A proline juts from a helix on the target, 4a-hydroxytetrahydrobiopterin dehydratase from Rhodotorula, near a pair of glutamates. This helix and the neighbouring strands and loops form the site for an antibody Fv.

The target sequence is: MLAHVLSRQHGARVLSSVTQRMSSTSNAALRRQLASPESLEGLQQKGWIVASGPGEGTQKLTRDYKFPNFIEAWGFMSRVAIWAEKLNHHPEWSNVYNRVSIALTTHDEGNRLTALDVKMADRIEQLAGEQAS

The starting Fv is: VH: DVQLQESGPSLVKPSQTLSLTCSVTGDSVFFQSYSWIRKFPGNRLEYMGYVDTWGSAYYNPSLKSRISITRDTSKNQYYLDLNSVTTEDTATYYCANTQFDYWGQGTLVTVSA VL: DIVLTQSPATLSVTPGNSVSLSCRASQSVEYFLHWYQQKSHESPRLLIKYAKLRHSGIPSRFSGSGSGTDFTLSINSVETEDFGMYFCQQFNGETHTFGGGTKLEIK

Computed backbone of the complex, before any changes:
């Protein structure tokens, strides 16, 4: 979804007319935008699962990864943690030796799936691919 | 290619436990979750539950006191145990993946004295 | 739990004509709804995901629409292989539920 982007810097900054904000949407805006069916389908084709959350109308995006050893699993988790902080969107997750389980949801939206969950999941997939998984 | 196949008895007596196996080929149950679904006479479908990749099970509340879903990753199999069956548990039982794009062929289980 | 009511229970149609099948939810399921076809002696076949996304390999004559509580499966120019049962399924509640089905039969 296109989002309105305001540039707010010292007074007289005006709205950007960069083709009506076609190329960028803030993480704050994505957190309030429910995930699209297309985006969830795309993630499911990559191995993510849309699971029901612990209440009515709630969901989680879940994904499990297995690595050759703990060093690789921890390296992956460390990079995920850095990106979680950059996006201000942190997973529920666990690790046992070489296995990492990740769940994403947006608590601020009543534990529903948002475009920010999708963005974080896409980043996690990129990081997993870089680990030669 | 992924294939799912249900197996187990076709006839079970009331008050016994119905036990079924879902065998998975072409994929690993270690990394994927699978569900059990049943179809009653009269074409009513009921979702029964699933087990996640950590082995934790999630059940339809209507079955919670009688159902157990487990897996064996070394055999690449799921299991369904339904306790204290009655004739109302007569149905065709299916296993399916969590995306519901792969289903087993189904197995008819009749509960009869 | 969320009750899905499908209507009509039976729909008779001449091949070549178009039909619409209804699924109504007792409370909003947003877009977390799938449609299935099941022919006699076969397993369910996934047709439409998330109310509107046609599954891989499903003919373009099938389409889905709706959100919230009211959903429609449309079949344009019904073919003889389309006869059978059609089910909707929601997964926005704690437990997945299915509708009672619509039987599509030759007129």
């Amino acid at each position: 979804m296109l989002a309105h982007v305001l540039s707010r810097q010292h007074g007289a900054r005006v709205l950007s007319s960069v083709t009506q904000r076609m190329s960028s949407t803030s993480n704050a805006a994505l957190r309030r935008q429910l995930a699209s069916p297309e985006s969830l389908e795309g993630l499911q084709q990559k191995g993510w699962i849309v699971a029901s959350g612990p209440g009515e109308g709630t969901q989680k995006l879940t994904r499990d990864y297995k690595f050759p050893n703990f060093i690789e699993a921890w390296g992956f988790m460390s990079r995920v943690a850095i990106w979680a902080e950059k996006l201000n969107h942190h997973p529920e997750w666990s690790n046992v030796y070489n296995r990492v389980s990740i769940a994403l949801t947006t608590h601020d939206e009543g534990n529903r799936l948002t475009a920010l969950d999708v963005k974080m999941a896409d980043r996690i997939e990129q990081l997993a691919g870089e680990q030669a998984s | 290619d992924v294939q799912l196949q249900e197996s187990g008895p076709s006839l079970v007596k009331p008050s016994q436990t119905l036990s079924l196996t879902c065998s998975v080929t072409g994929d690993s149950v270690f990394f994927q979750s699978y569900s059990w679904i049943r179809k009653f006479p009269g074409n009513r479908l009921e979702y029964m539950g699933y087990v996640d990749t950590w082995g934790s099970a999630y059940y339809n509340p209507s079955l919670k006191s009688r159902i157990s879903i487990t897996r064996d990753t070394s055999k690449n199999q799921y299991y369904l145990d339904l306790n204290s069956v009655t004739t109302e548990d007569t149905a065709t039982y299916y296993c399916a993946n969590t995306q519901f794009d792969y289903w087993g062929q189904g197995t008819l289980v009749t509960v009869s004295a | 739990d969320i009750v899905l009511t499908q209507s009509p229970a039976t729909l008779s149609v001449t091949p070549g004509n178009s039909v619409s099948l209804s699924c109504r939810a007792s409370q909003s399921v947003e877009y977390f709804l799938h449609w299935y076809q099941q022919k006699s002696h076969e397993s369910p076949r996934l047709l439409i995901k998330y109310a509107k996304l046609r599954h891989s390999g499903i003919p373009s004559r099938f389409s889905g629409s709706g959100s919230g509580t009211d959903f429609t499966l449309s079949i344009n120019s019904v073919e003889t292989e389309d006869f059978g049962m059609y089910f909707c399924q929601q997964f926005n509640g704690e437990t997945h539920t299915f509708g009672g089905g619509t039987k599509l039969e030759i007129k």

All structures and outcomes here are computed, and none has been tested by experiment. Numbering runs sequentially along each chain. Antibody residues are marked heavy-chain or light-chain, and unmarked ones belong to the target. Each variant is built on and compared with the parent, the best design so far.

## Variant 1

Q: What happens with serine in place of heavy-chain Thr53 (CDR-H2) and asparagine in place of heavy-chain Gln99 (CDR-H3)?

A: Predicted affinity rises, and this becomes the parent. The glutamine only rested against Gln44. The shorter asparagine hydrogen-bonds to it and to the backbone of Trp48 and Val50, and touches Ile49. Serine keeps threonine's bond to Asp64 but loses its other contacts. The asparagine's bonds may help, though the two effects cannot be separated.

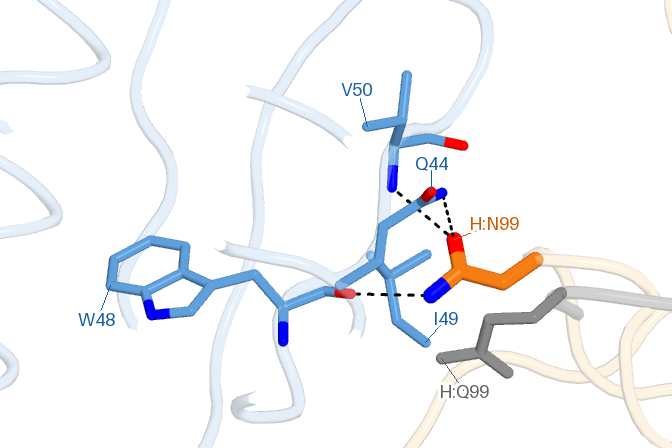
Asparagine (orange) in place of heavy-chain Gln99 (gray), with target Gln44, Trp48, Ile49 and Val50 (blue). The close-ups each come from a single predicted structure, whose polar contacts are dashed; a bond that most other predictions lack is treated as absent in the text.

## Variant 2

Q: How about tyrosine in place of heavy-chain Asp52 (CDR-H2) and tryptophan in place of light-chain Tyr31 (CDR-L1)?

A: This is a far poorer predicted binder. The heavy chain trades a salt bridge with Lys60 for contact with Thr62. Tryptophan keeps Pro37 and reaches Leu34, but loses Leu40 and a hydrogen bond to the Ala35 backbone. Its double ring may fit the helix badly.

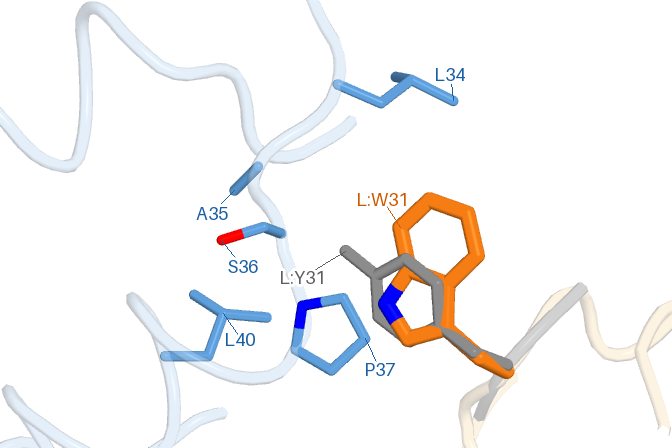
Tryptophan in place of light-chain Tyr31, near Leu34, Pro37 and Leu40.

## Variant 3

Q: What comes of leucine in place of heavy-chain Phe31 (CDR-H1) and glutamine in place of light-chain Glu94 (CDR-L3)?

A: Predicted affinity holds level, so the parent stays. Leucine lies against Asp64 as phenylalanine did. Glutamine meets Ser52 and bonds to the Gly53 backbone, which glutamate only grazed. Heavy-chain gains and losses elsewhere may cancel out.

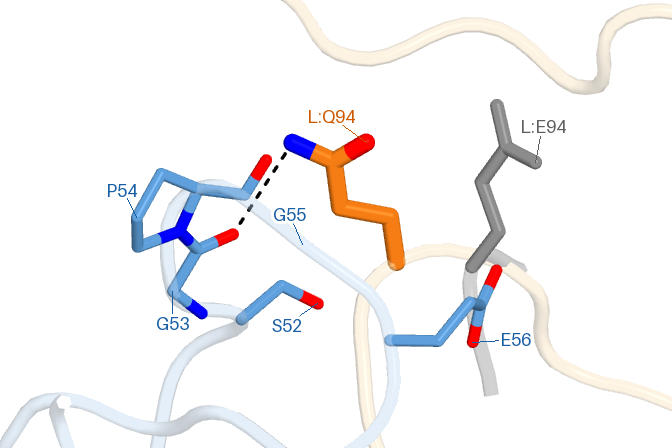
Glutamine in place of light-chain Glu94 near Ser52 and Gly53, with the parent laid onto the new pose.

## Variant 4

Q: Where do histidine in place of heavy-chain Phe30 (CDR-H1) and leucine in place of light-chain Tyr31 lead?

A: The variant ranks far lower. Histidine gives up phenylalanine's packing against Lys66. Leucine keeps Pro37 but loses Ala35 and Leu40, perhaps because a branched side chain cannot span the helix face like a flat ring.

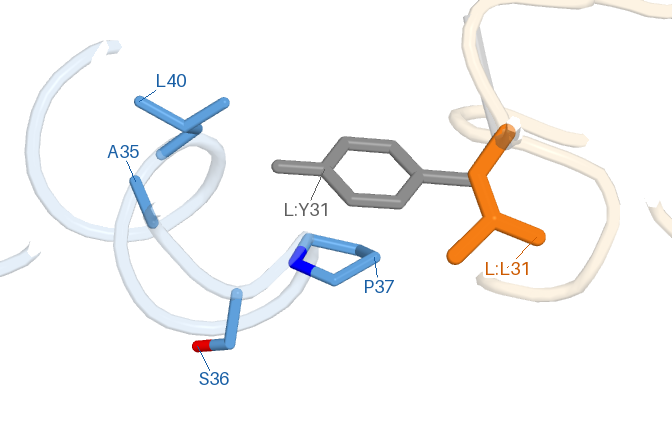
Leucine in place of light-chain Tyr31, near Ala35, Pro37 and Leu40.

## Variant 5

Q: In the light chain, what follows from arginine in place of Tyr31, asparagine in place of Lys52 (CDR-L2) and leucine in place of Phe91 (CDR-L3)?

A: Predicted affinity falls steeply. Arginine forms a salt bridge with Glu38, but the lysine's bridge to that residue disappears, and Ala35 and Leu40 are lost again. Leucine, like the phenylalanine, hardly reaches the target. Relocating a charge pair seemingly cannot replace the lost packing.

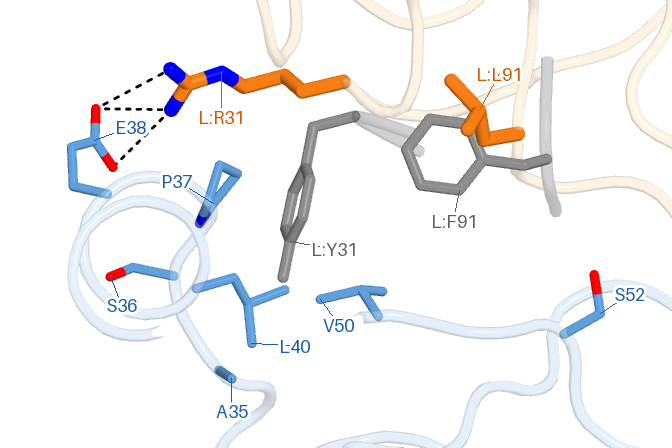
Arginine in place of light-chain Tyr31 and leucine in place of light-chain Phe91, with Pro37, Glu38, Leu40 and Ser52.

## Variant 6

Q: What about leucine in place of heavy-chain Asp52, aspartate in place of heavy-chain Asn99 and glycine in place of light-chain Tyr50 (CDR-L2)?

A: These are expected to reduce affinity greatly, and no reliable pose emerges. The parent offers possible reasons. Leucine cannot pair with Lys60, aspartate brings charge beside backbone carbonyls, and glycine removes a ring covering Pro37, Leu40 and Gln44.

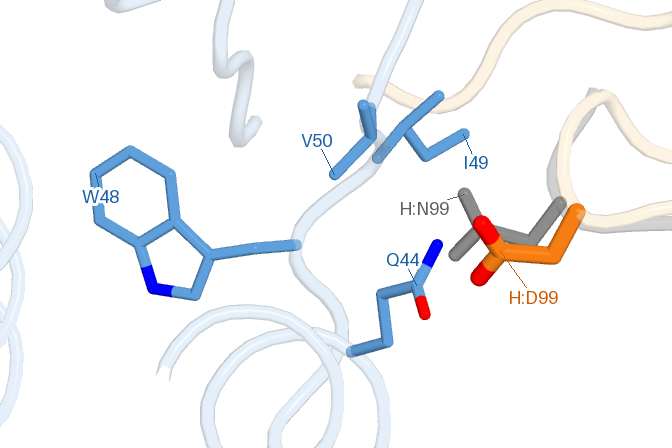
Aspartate in place of heavy-chain Asn99, laid onto the parent's pose near Gln44, Trp48 and Val50.

## Variant 7

Q: What results from tryptophan in place of heavy-chain Ser33 (CDR-H1), tyrosine in place of heavy-chain Thr98 (CDR-H3) and glutamine in place of light-chain Glu94?

A: This better predicted binder becomes the parent. Serine touched only Ile49, whereas tryptophan also covers Ala51 and Thr62. Tyrosine keeps threonine's contacts with Ile49 and Ala51 and adds a bond to the Ser52 backbone. Glutamine rests on Pro54. Broad rings plausibly suit this largely nonpolar strand surface, and the gain comes despite losing the Lys60 salt bridge.

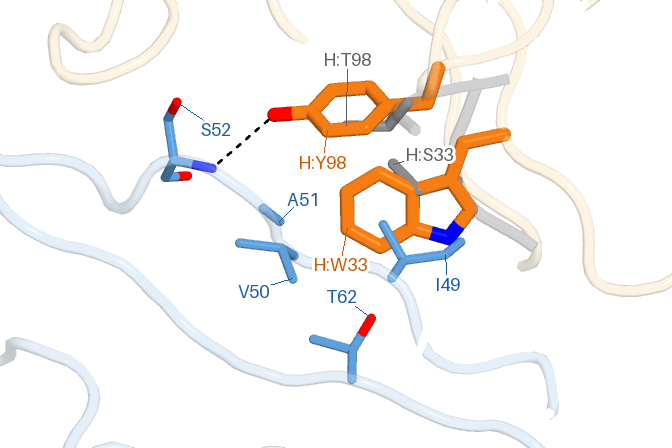
Tyrosine in place of heavy-chain Thr98 and tryptophan in place of heavy-chain Ser33, with Ile49, Ala51, Ser52 and Thr62.

## Variant 8

Q: How does CDR-L3 respond to serine in place of both light-chain Phe91 and light-chain Gly93?

A: The variant ranks higher and takes over as parent. The contacts do not explain why. Both positions keep their backbone bonds to Ser52, the first also keeps its bond to Gln59, and light-chain Asn92 loses one to Gln59. The serines might favor the loop's bound shape.

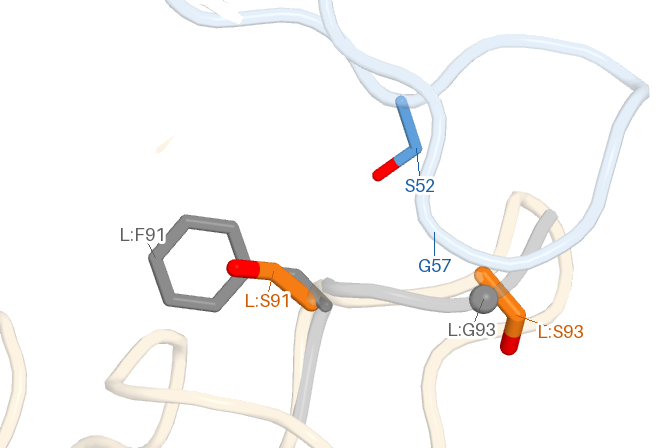
Serine in place of light-chain Phe91 and light-chain Gly93, near Ser52 and Gly57.

## Variant 9

Q: In light-chain CDR-L1, what do arginine in place of Gln27, aspartate in place of Glu30 and tyrosine in place of Phe32 do?

A: Predicted affinity barely moves, and the parent remains. Arginine turns a hydrogen bond with Glu56 into a salt bridge, while the shorter aspartate loses the bridge to Arg112. Tyrosine keeps Gln59 but leaves Leu40. The gain and losses may offset each other.

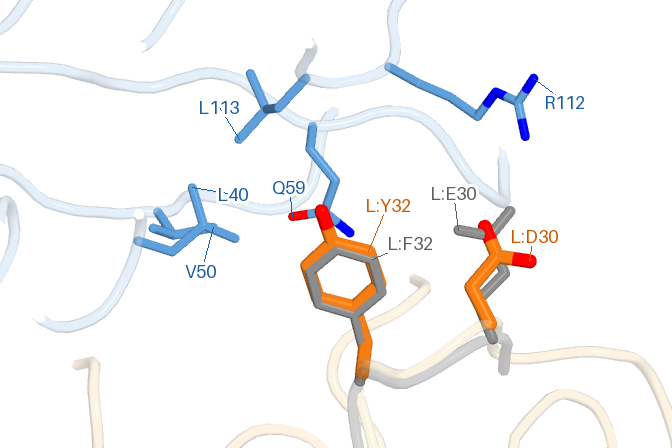
Tyrosine in place of light-chain Phe32 and aspartate in place of light-chain Glu30, with Leu40, Gln59 and Arg112.

## Variant 10

Q: What is the effect of leucine in place of heavy-chain Ser53, methionine in place of heavy-chain Asn99 and glutamate in place of light-chain Leu53 (CDR-L2)?

A: The design ranks much lower, and its placement on the target is uncertain. Judging from the parent, leucine cannot keep serine's bond to Asp64, and methionine may crowd the space by Gln44. Glutamate replaces packing on Pro37 and Glu38 with a charge that Glu38 and Glu41 could repel.

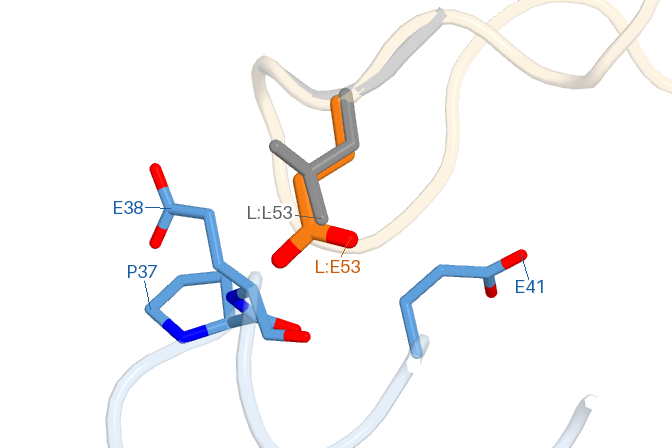
Glutamate in place of light-chain Leu53, laid onto the parent's pose near Pro37, Glu38 and Glu41.

## Variant 11

Q: What if we combine serine in place of heavy-chain Asn99 with tyrosine in place of light-chain Phe32?

A: It ranks about level and is not kept. Serine loses the bonds to Gln44 and Val50, and tyrosine again keeps Gln59 without Leu40. The asparagine's bonds therefore appear dispensable in this parent, at least with a small, neutral replacement.

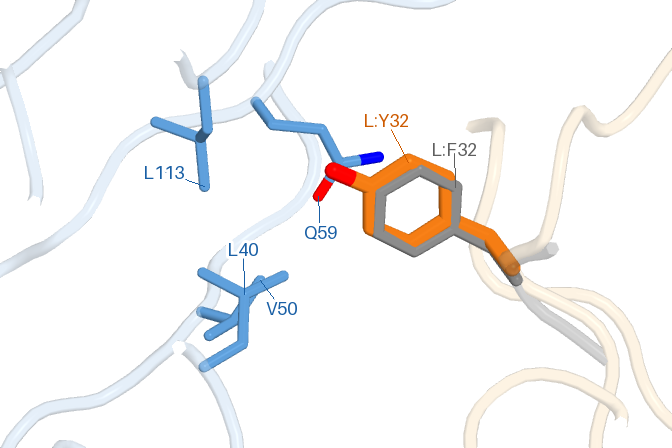
Tyrosine in place of light-chain Phe32, near Leu40 and Gln59.

## Variant 12

Q: How do histidine in place of heavy-chain Tyr98 and tyrosine in place of light-chain Asn92 (CDR-L3) fare?

A: Little change in affinity is expected, so the parent stands. Histidine keeps Ile49 but loses Ala51 and Ser52. The new tyrosine trades a backbone bond with Gly57 for packing there, and its backbone bonds to Ser52 and Gln59, possibly compensating.

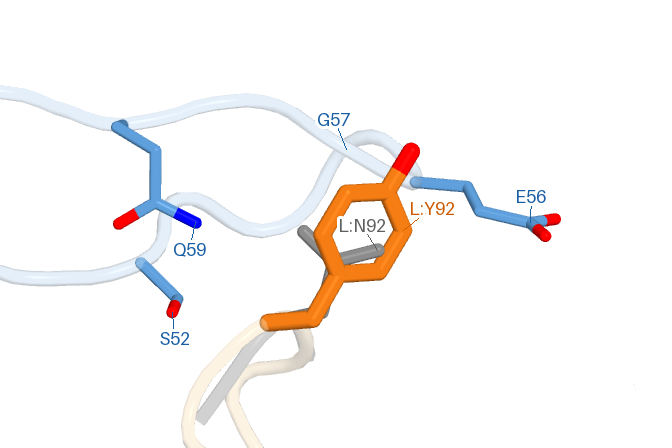
Tyrosine in place of light-chain Asn92, near Ser52, Gly57 and Gln59.

## Variant 13

Q: What happens with phenylalanine in place of light-chain Tyr31 and tyrosine in place of light-chain Phe32?

A: This is a comparable predicted binder, and the parent is retained. Phenylalanine loses the Ala35 bond but still covers Pro37 and Leu40, while tyrosine keeps Leu40 and Gln59. Set beside variants 2, 4 and 5, this suggests that light-chain Tyr31 contributes its ring more than its hydroxyl.

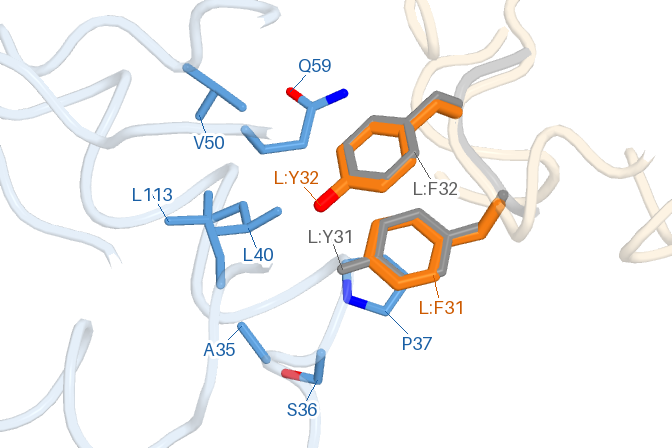
Phenylalanine in place of light-chain Tyr31 and tyrosine in place of light-chain Phe32, with Ala35, Pro37, Leu40 and Gln59.

## Variant 14

Q: What about lysine in place of heavy-chain Gln32 (CDR-H1), phenylalanine in place of light-chain Tyr31 and tyrosine in place of light-chain Lys52?

A: Predicted affinity is essentially unchanged, and none is carried forward. The new lysine, like glutamine, only brushes Ile49. Phenylalanine again covers Pro37 and Leu40. Tyrosine keeps Pro37 and swaps the Glu38 salt bridge for packing and a hydrogen bond, so positive charge seems optional there.

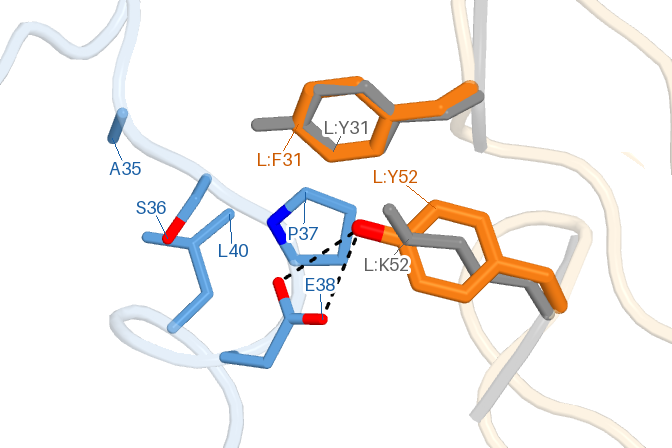
Phenylalanine in place of light-chain Tyr31 and tyrosine in place of light-chain Lys52, with Pro37, Glu38 and Leu40.

## What the target wants

Variant 8 is the best design, a far better predicted binder than the start, with a confidently modelled interface. It carries heavy-chain Trp33, Ser53, Tyr98 and Asn99, and light-chain Ser91, Ser93 and Gln94.

Its sequence is: VH: DVQLQESGPSLVKPSQTLSLTCSVTGDSVFFQWYSWIRKFPGNRLEYMGYVDSWGSAYYNPSLKSRISITRDTSKNQYYLDLNSVTTEDTATYYCANYNFDYWGQGTLVTVSA VL: DIVLTQSPATLSVTPGNSVSLSCRASQSVEYFLHWYQQKSHESPRLLIKYAKLRHSGIPSRFSGSGSGTDFTLSINSVETEDFGMYFCQQSNSQTHTFGGGTKLEIK

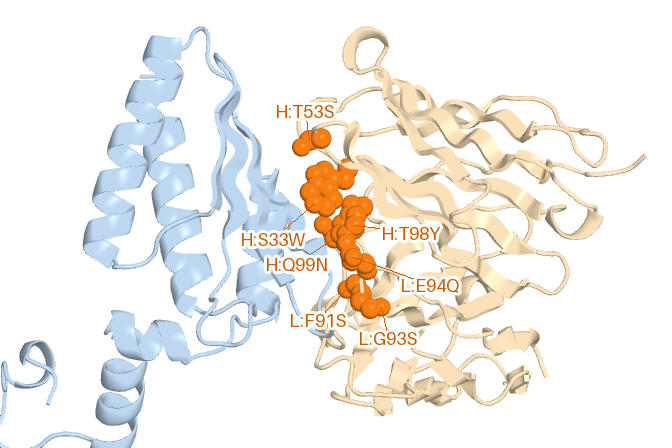
The final complex, with the target pale blue, the binder pale orange and the changed side chains as orange spheres.

On the helix, the predictions favor single aromatic rings over Pro37 and Leu40: tyrosine or phenylalanine at light-chain positions 31 and 32, alongside light-chain Tyr50. Light-chain Lys49 and Lys52 complement Glu41 and Glu38, though tyrosine can replace the latter lysine. Light-chain Glu30 pairs with Arg112.

On the strands, they favor heavy-chain Trp33 and Tyr98 over Ile49 and Ala51, with heavy-chain Trp54 against Val96, Arg99 and Ser101. Small, neutral polar residues suit heavy-chain positions 53 and 99, beside Asp64 and Gln44. CDR-L3 binds Ser52, Gly57 and Gln59 largely through its backbone in the model, with serines favored at light-chain positions 91 and 93.

The clearest things to avoid are tryptophan, leucine and arginine at light-chain position 31. Also suspect are removing the light-chain Tyr50 ring, placing an acid beside Glu38, and putting bulk at heavy-chain positions 52 and 53 or bulk or negative charge at heavy-chain position 99. Each came with other substitutions, so these cautions remain inferences.